# A nanobody against a DUF3630 family protein, one mutant at a time

A phenylalanine sat in a loop of our target, a DUF3630 family protein, offering its ring as a hydrophobic landing place. The rest of the site took in several strands, a loop tyrosine, and a helical glutamate with a histidine just beyond it.

The target sequence was: MEIEGRKYTLVVTSANDFDTLSLECTLDNELIIEAELVSYKEKQAKIHFHKSGLSLKVVEAFINEVNKELIHGGQKNS

The starting nanobody, 113 residues long, was: DVQLVESGGGLVQPGGSLRLSCAASESTVSDYAIAWYRQGPGEQRELVAVIFYSDLLLYADSVKGRFTISRDNAKNMVYLLMSNLRPEDTAVYYCNRLYETPWGQGTQVTVSS

Folding the sequences together gives this model.
Amino acid sequence: MEIEGRKYTLVVTSANDFDTLSLECTLDNELIIEAELVSYKEKQAKIHFHKSGLSLKVVEAFINEVNKELIHGGQKNS
Amino acid sequence: DVQLVESGGGLVQPGGSLRLSCAASESTVSDYAIAWYRQGPGEQRELVAVIFYSDLLLYADSVKGRFTISRDNAKNMVYLLMSNLRPEDTAVYYCNRLYETPWGQGTQVTVSS
């Protein structure tokens, strides 16, 4: 993501080979926001801010990506 | 209601390469996170690689740098390119939506000299 002249990088990370999935947003190799993907079935994530004073555009863009992954990447309701 | 069919398995020597294919007939693979899993003899099924909805990729530590997952939206296909294969990669390989059931037949990959 490039927002207001700065490049933000998104990566997916996991603990213990897929035990916990997180979507991470970094700037200059520094983690600024993390979304812990708690439940695809219930579309739940926990947002962890590692920096304060982030622009609204950056936060909105990140949350949009989290929502897309939860809506489109998870288990179907049976 | 998603039918994903695995193909491309076979017998290969250590150090060899193989490309597995995941074909969808009814759904669009670009609408979901698609994962490859594998199950070796007497082992639990494990995640190997995921291509997420946003095209972000995640790999198991045991296959990083050797396996590549990709998606061809025009053909409605997901692929797993396996390189530098080792005997411990021997397994039945399955593709599915991430965390979804039921499982298909899978495709057998055997790495042996």
């Amino acid at each position: 993501m490039e927002i207001e002249g700065r490049k933000y990088t998104l990566v997916v990370t996991s603990a213990n080979d897929f035990d916990t999935l997180s979507l991470e947003c970094t700037l200059d190799n520094e983690l600024i926001i993390e979304a812990e993907l708690v439940s695809y079935k219930e579309k739940q994530a926990k947002i962890h801010f590692h920096k304060s004073g982030l622009s609204l555009k950056v936060v909105e863009a990140f949350i949009n990506e989290v929502n897309k992954e939860l809506i489109h990447g998870g288990q179907k309701n049976s | 209601d998603v039918q994903l069919v695995e193909s491309g398995g076979g017998l290969v020597q250590p150090g060899g390469s193989l490309r597995l294919s995941c074909a969808a007939s009814e759904s669009t693979v670009s609408d979901y996170a698609i994962a490859w899993y594998r199950q070796g003899p007497g082992e639990q099924r494990e995640l190997v690689a995921v291509i997420f909805y946003s095209d972000l990729l995640l790999y198991a530590d045991s296959v990083k740098g050797r396996f590549t997952i990709s998606r061809d939206n025009a053909k409605n296909m997901v692929y797993l390119l396996m390189s530098n294969l080792r005997p411990e990669d021997t397994a039945v390989y399955y593709c599915n939506r991430l965390y979804e059931t039921p499982w298909g037949q899978g495709t057998q990959v055997t790495v042996s000299s």

Numbering runs sequentially along each chain, without an antibody scheme. All structures and binding effects here, however plausible, were computed and not measured.

At the start, the binder's L47, V50 and L58 gathered around that phenylalanine, target F18. CDR2 also reached the target's L10–V12 strand and the helix carrying E69, while CDR1 met target H72 and CDR3 lay against target Y40. A script chose the changes, always working from the best design so far.

## Y32→S, F52→Y and Y99→F

We began with three aromatic residues of the binder. Y32 in CDR1 grazed target H72, F52 in CDR2 rested on target V12 and L21, and Y99 in CDR3 lay against L21 and Y40. The combination was predicted to be severely damaging. No reliable pose emerged, and the changes could not be judged separately.

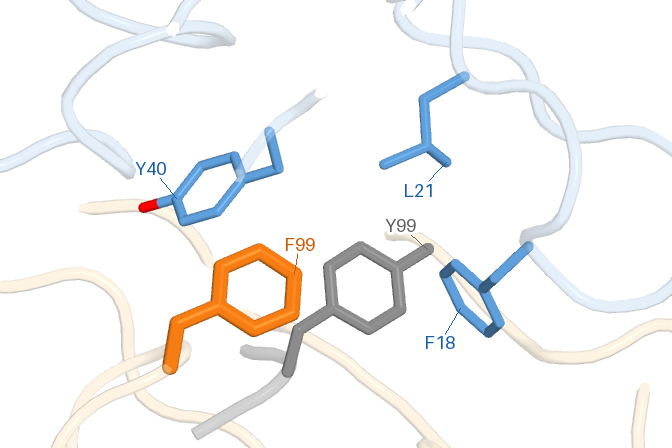
Y99→F near target F18, L21 and Y40, with the old side chain gray, the new one orange and the target's residues blue. Throughout, dashed lines are the polar contacts of just the one model drawn; some don't hold up in repeat predictions, and the text doesn't count them.

## Y32→S

The next mutant took the serine alone, removing the ring that brushed target H72. Predicted affinity decreased sharply, and the binder found no convincing placement. So faint a contact hardly explained the loss; perhaps the ring supported CDR1 in this design.

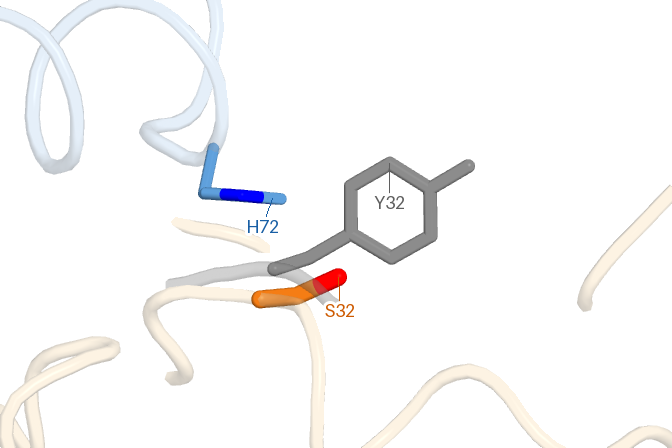
Y32→S beside target H72.

## A33→L, Y53→Q and L98→Y

Binder A33 made a backbone-to-backbone hydrogen bond with target H72. Binder Y53 leaned on K68 and H72, with a backbone hydrogen bond to E69, and L98 touched Y40. By the model, this mutant was far less likely to bind. Its pose was uncertain, so crowding by the larger side chains and loss of the Y53 ring both remained possible causes.

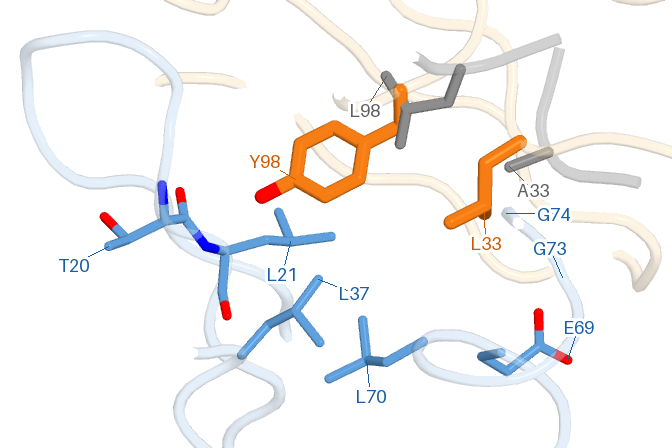
L98→Y and A33→L among target residues including L21, L37, E69 and G73.

## A33→P

Here proline alone replaced the alanine whose backbone bonded to target H72. The change was computed to be unfavorable, and no trustworthy pose resulted. Proline lacks a backbone NH and stiffens the chain, which may not have suited the loop as it then sat.

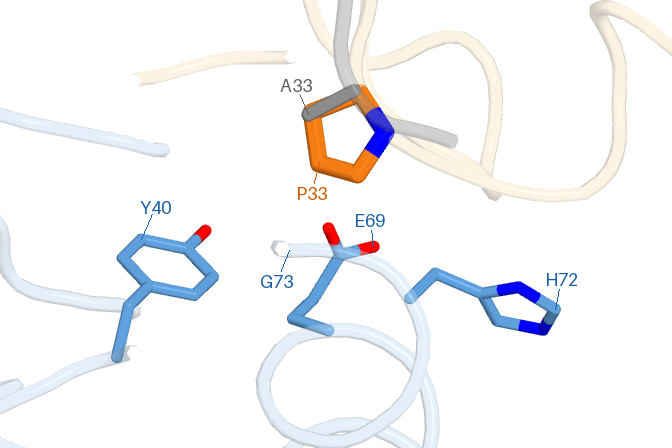
A33→P near target Y40, E69, H72 and G73.

## T28→I and L56→Q

Binder T28, in CDR1, had no steady partner, whereas L56 in CDR2 lay across target L10, V11 and V12. The pair was predicted to improve binding and became the best design so far.

I28 still made no lasting contact. Q56 stayed against V11 and V12 and added hydrogen bonds to the backbone of L10 and V12. An amide can pair with a strand's exposed backbone as leucine cannot, a likely explanation, although neither change was tested alone. The pose also shifted: binder Y53 settled against E69, Y99 reached L37, and E100 hydrogen-bonded to Y40, while L98 left Y40.

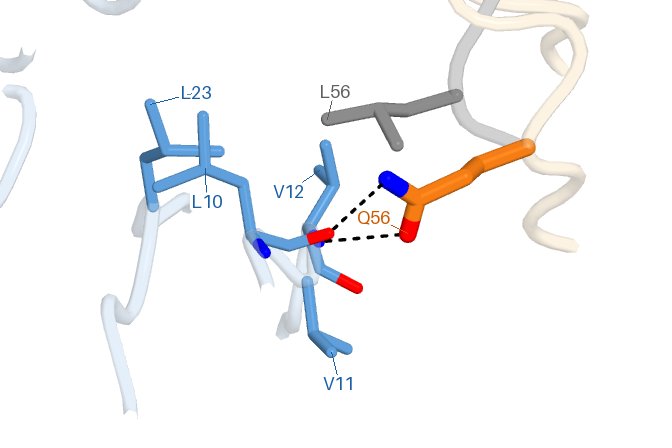
L56→Q beside target L10, V11, V12 and L23.

## A33→P with I28 and Q56 in place

In the shifted pose, the backbone of binder A33 bonded to target G73 instead of H72. Proline here was predicted to be advantageous, and it was carried forward.

Its ring nestled against target E69 and H72. Binder L98 gained a backbone hydrogen bond to H72, while Y53 gave up its packing against E69. The same change had now gone both ways, probably because the new pose offered a place for the ring.

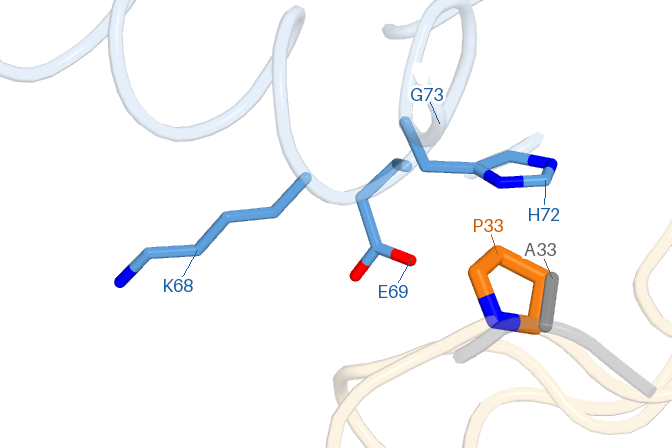
A33→P among target K68, E69, H72 and G73.

## V50→L and Y53→D

Binder V50 touched target F18, and Y53 lay along K68 while keeping its backbone bond to E69. This mutant was predicted to impair binding greatly and had no dependable pose. Aspartate may have been repelled by E69, or leucine may have crowded F18.

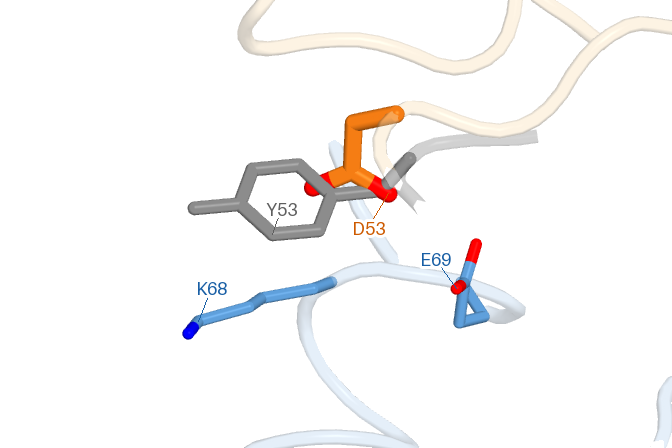
Y53→D, laid onto the earlier design's pose, beside target K68 and E69.

## F52→G, Y53→V and S54→R

These changes rewrote the middle of CDR2, where F52 covered target V12 and L21, Y53 met K68 and E69, and S54 hydrogen-bonded to E69. Predicted affinity fell steeply, with no credible complex. Arginine can pair with glutamate, but any such benefit presumably could not offset losing the aromatic rings and the compact serine.

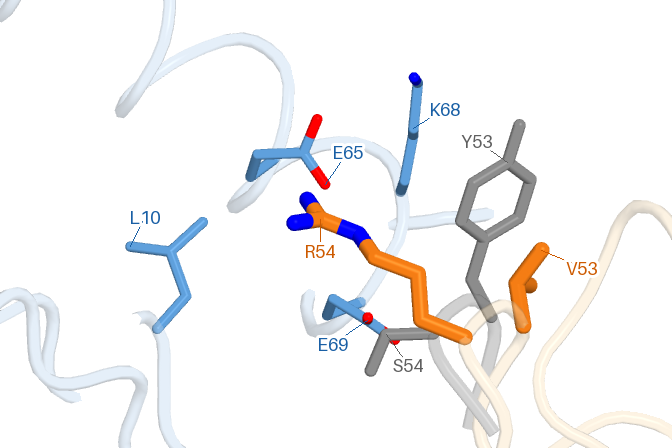
S54→R and Y53→V, laid onto the earlier design's pose, near target L10, E65, K68 and E69.

## S54→F, L98→Q and Y99→L

Binder S54 held target E69, L98 had its backbone bond to H72, and Y99 rested on L37 and Y40. Replacing them together was computed to be highly unfavorable. The model could not place the binder with confidence. Phenylalanine offers a carboxylate no hydroxyl, and leucine covers less surface than tyrosine; either might have mattered.

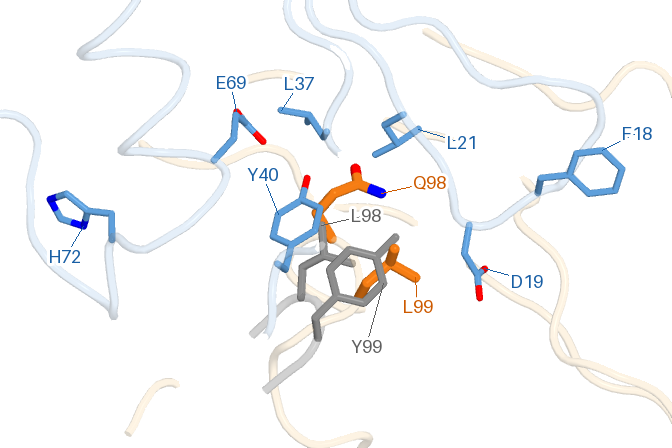
L98→Q and Y99→L among target residues including L21, L37, Y40 and H72.

## Y53→S, S54→Y and Y59→A

This mutant swapped the binder's tyrosine and serine at target K68 and E69, and trimmed Y59, which only skimmed F18. It was much less likely to bind, by the model.

S53 hydrogen-bonded to E69 but did not cover K68, Y54 merely lay against E69, and A59 still skimmed F18. Binder F52, L58 and Y99 picked up contacts with E69, V12 and L21 respectively, but Q56 lost its bond to the L10 backbone. The original order of ring and hydroxyl seemed to fit better, though Y59→A may have contributed.

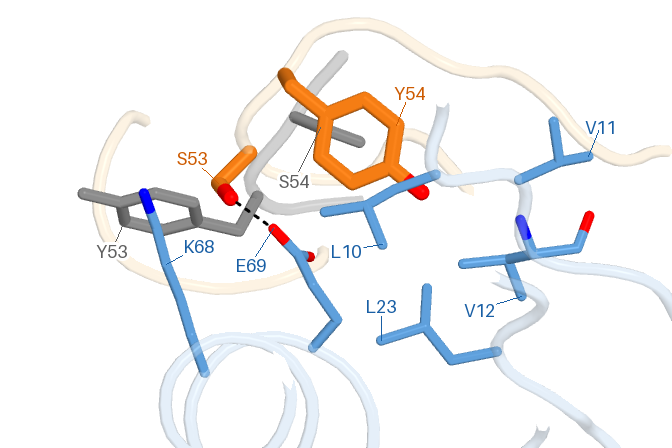
S54→Y and Y53→S near target L10, V12, K68 and E69.

## F52→I and Y59→D

Binder F52 sat on target V12 and L21, with Y59 at the fringe of F18. The two changes were predicted to be very damaging and left the pose unresolved. Branched isoleucine may have fitted worse than a flat ring, or a charge may have been unwelcome near F18.

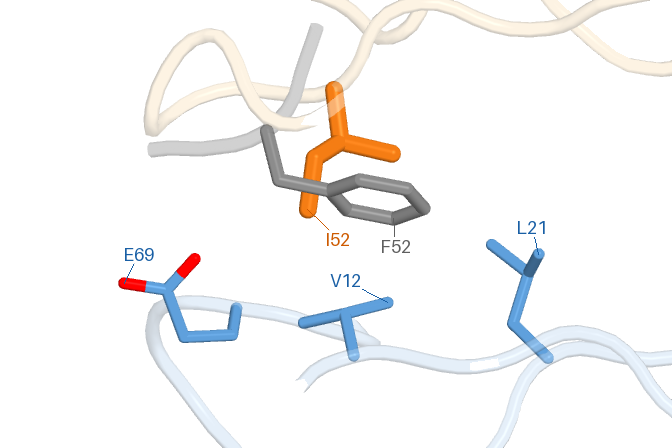
F52→I near target V12, L21 and E69.

## S30→G

Binder S30, in CDR1, had no regular contact with the target. Glycine was predicted to be tolerated, leaving binding about the same. It made no steady contact either, consistent with a position outside the interface, and the best design so far kept its serine.

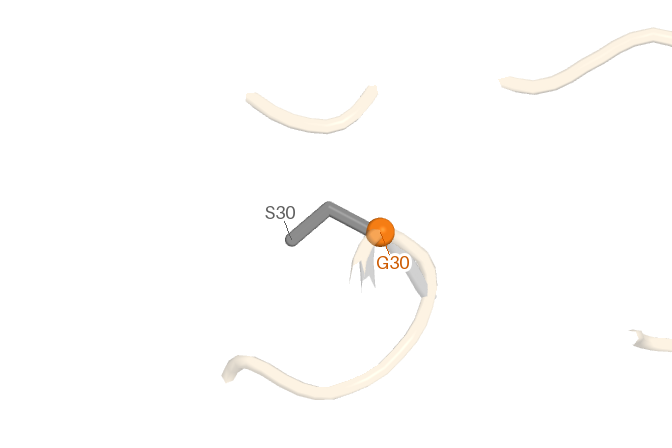
S30→G, with no target residue close enough to be drawn.

## S30→G, Y32→S and I34→M

Of these CDR1 residues, only Y32 had a steady partner, now resting on target H72. Predicted affinity increased, making this the best design so far.

S32 only brushed H72, G30 and M34 made no lasting contacts, and binder L58 gained one with target V12. Those contacts explained little. Glycine alone had been neutral, and Y32→S alone was predicted to damage the starting design, so the gain may have come from methionine or from how the altered loop settled as a whole.

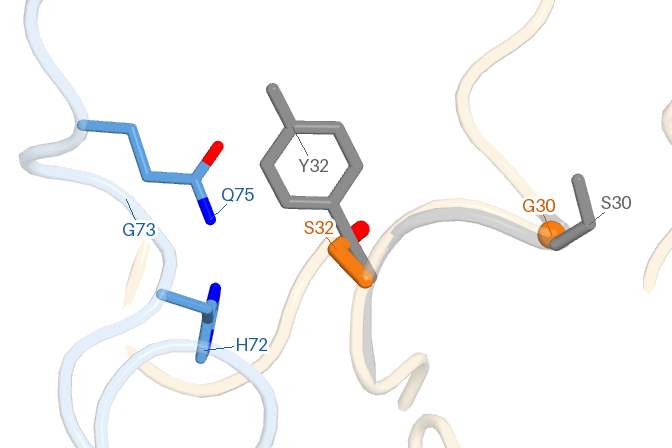
Y32→S and S30→G near target H72, G73 and Q75.

## P33→D

The binder's proline, seated against target E69 and H72, gave way to aspartate. This was predicted to impair binding severely, and no clear pose survived. The change probably both removed a snug ring and brought a negative charge up to E69.

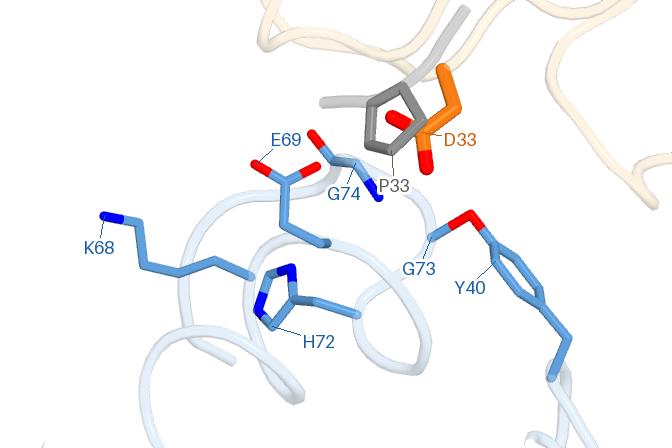
P33→D among target residues including K68, E69, H72 and G73.

## V50→T, S54→D and E100→K

Binder V50 met target F18, S54 bonded to E69, and E100 both lay against Y40 and hydrogen-bonded to it. The mutant was computed to be strongly unfavorable, without a reliable pose. Aspartate facing E69 was one suspect, but the others also added polarity beside F18 and reversed the charge beside Y40.

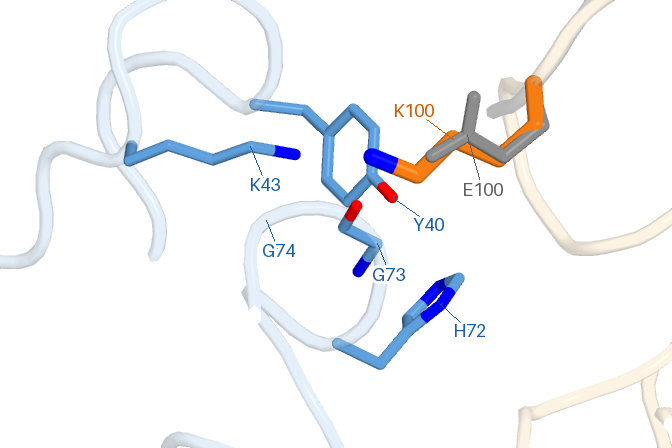
E100→K, laid onto the earlier design's pose, near target Y40, K43 and H72.

## S32→M, P33→T and Q56→A

Binder S32 grazed target H72, P33 rested on E69 and H72, and Q56 gripped the L10–V12 strand. Predicted affinity decreased greatly.

M32 reached Q75, T33 touched G73, and A56 kept only a contact with V12. Binder Y53 lost its hold on K68 and E69, and L98 its bond to H72. The binder appeared to have loosened from both strand and helix, though no single change could be blamed.

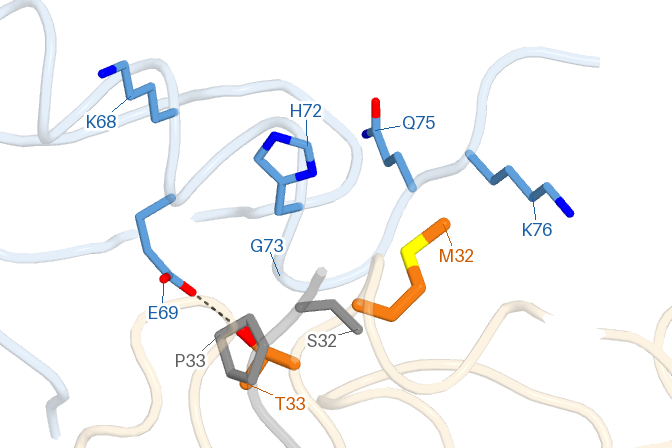
P33→T and S32→M near target E69, H72, G73 and Q75.

## Y53→W, L58→P and Y59→F

Binder Y53 met target K68 and E69, L58 spanned V12, T13 and F18, and Y59 lightly touched F18. By the model, the mutant was far less likely to bind, and its placement was uncertain. Proline may have distorted the binder's strand, or tryptophan may have been too bulky beside the helix.

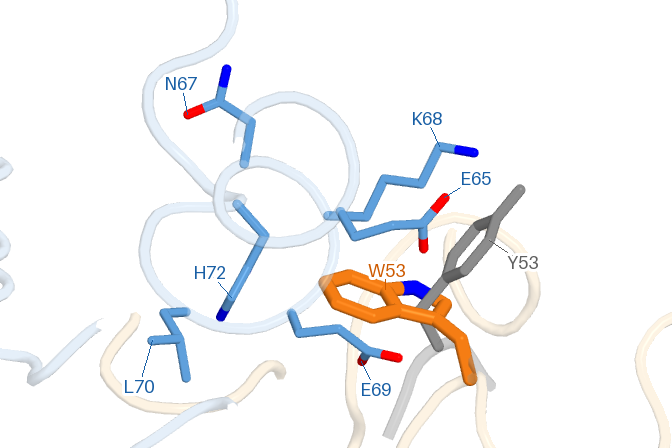
Y53→W, laid onto the earlier design's pose, near target E65, K68, E69 and H72.

## What this target wants from a binder

The best design overall carried T28→I, S30→G, Y32→S, A33→P, I34→M and L56→Q. It was predicted to bind far better than the start, with a confidently modelled interface.

Its sequence was: DVQLVESGGGLVQPGGSLRLSCAASESIVGDSPMAWYRQGPGEQRELVAVIFYSDQLLYADSVKGRFTISRDNAKNMVYLLMSNLRPEDTAVYYCNRLYETPWGQGTQVTVSS

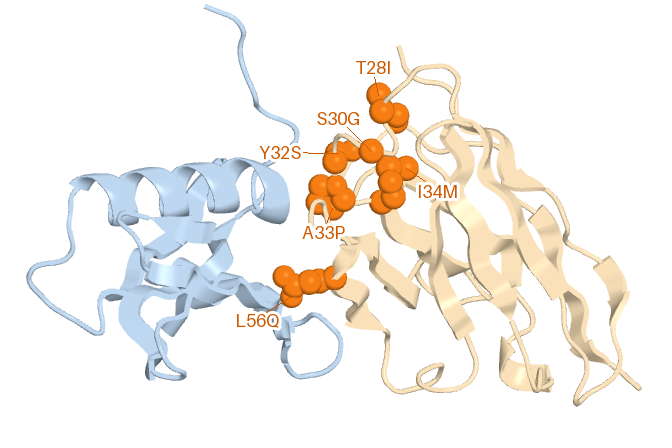
The whole final complex, with the target pale blue, the binder pale orange and the side chains that differ from the start as orange spheres.

The predictions favored hydrophobic cover for target F18, from binder L47, V50 and L58, and aromatic rings at binder positions 52 and 99 around target V12, L21, L37 and Y40. At the L10–V12 strand, they favored a side chain able to hydrogen-bond to backbone, as Q56 did. Along the helix, the preferred arrangement put Y53 on K68, the small hydroxyl of S54 on E69, and P33 against E69 and H72. Binder L98 and E100 added hydrogen bonds to H72 and Y40.

They disfavored mutants that brought acidic side chains near E69, replaced the rings at 52 or 53, or put bulk at 54. Most of that evidence came from combined changes, with P33→D the cleanest warning about charge. Finally, the predicted value of a CDR1 change depended on its surroundings: proline at 33 and serine at 32 were each damaging in the starting nanobody, yet both belonged to the best design.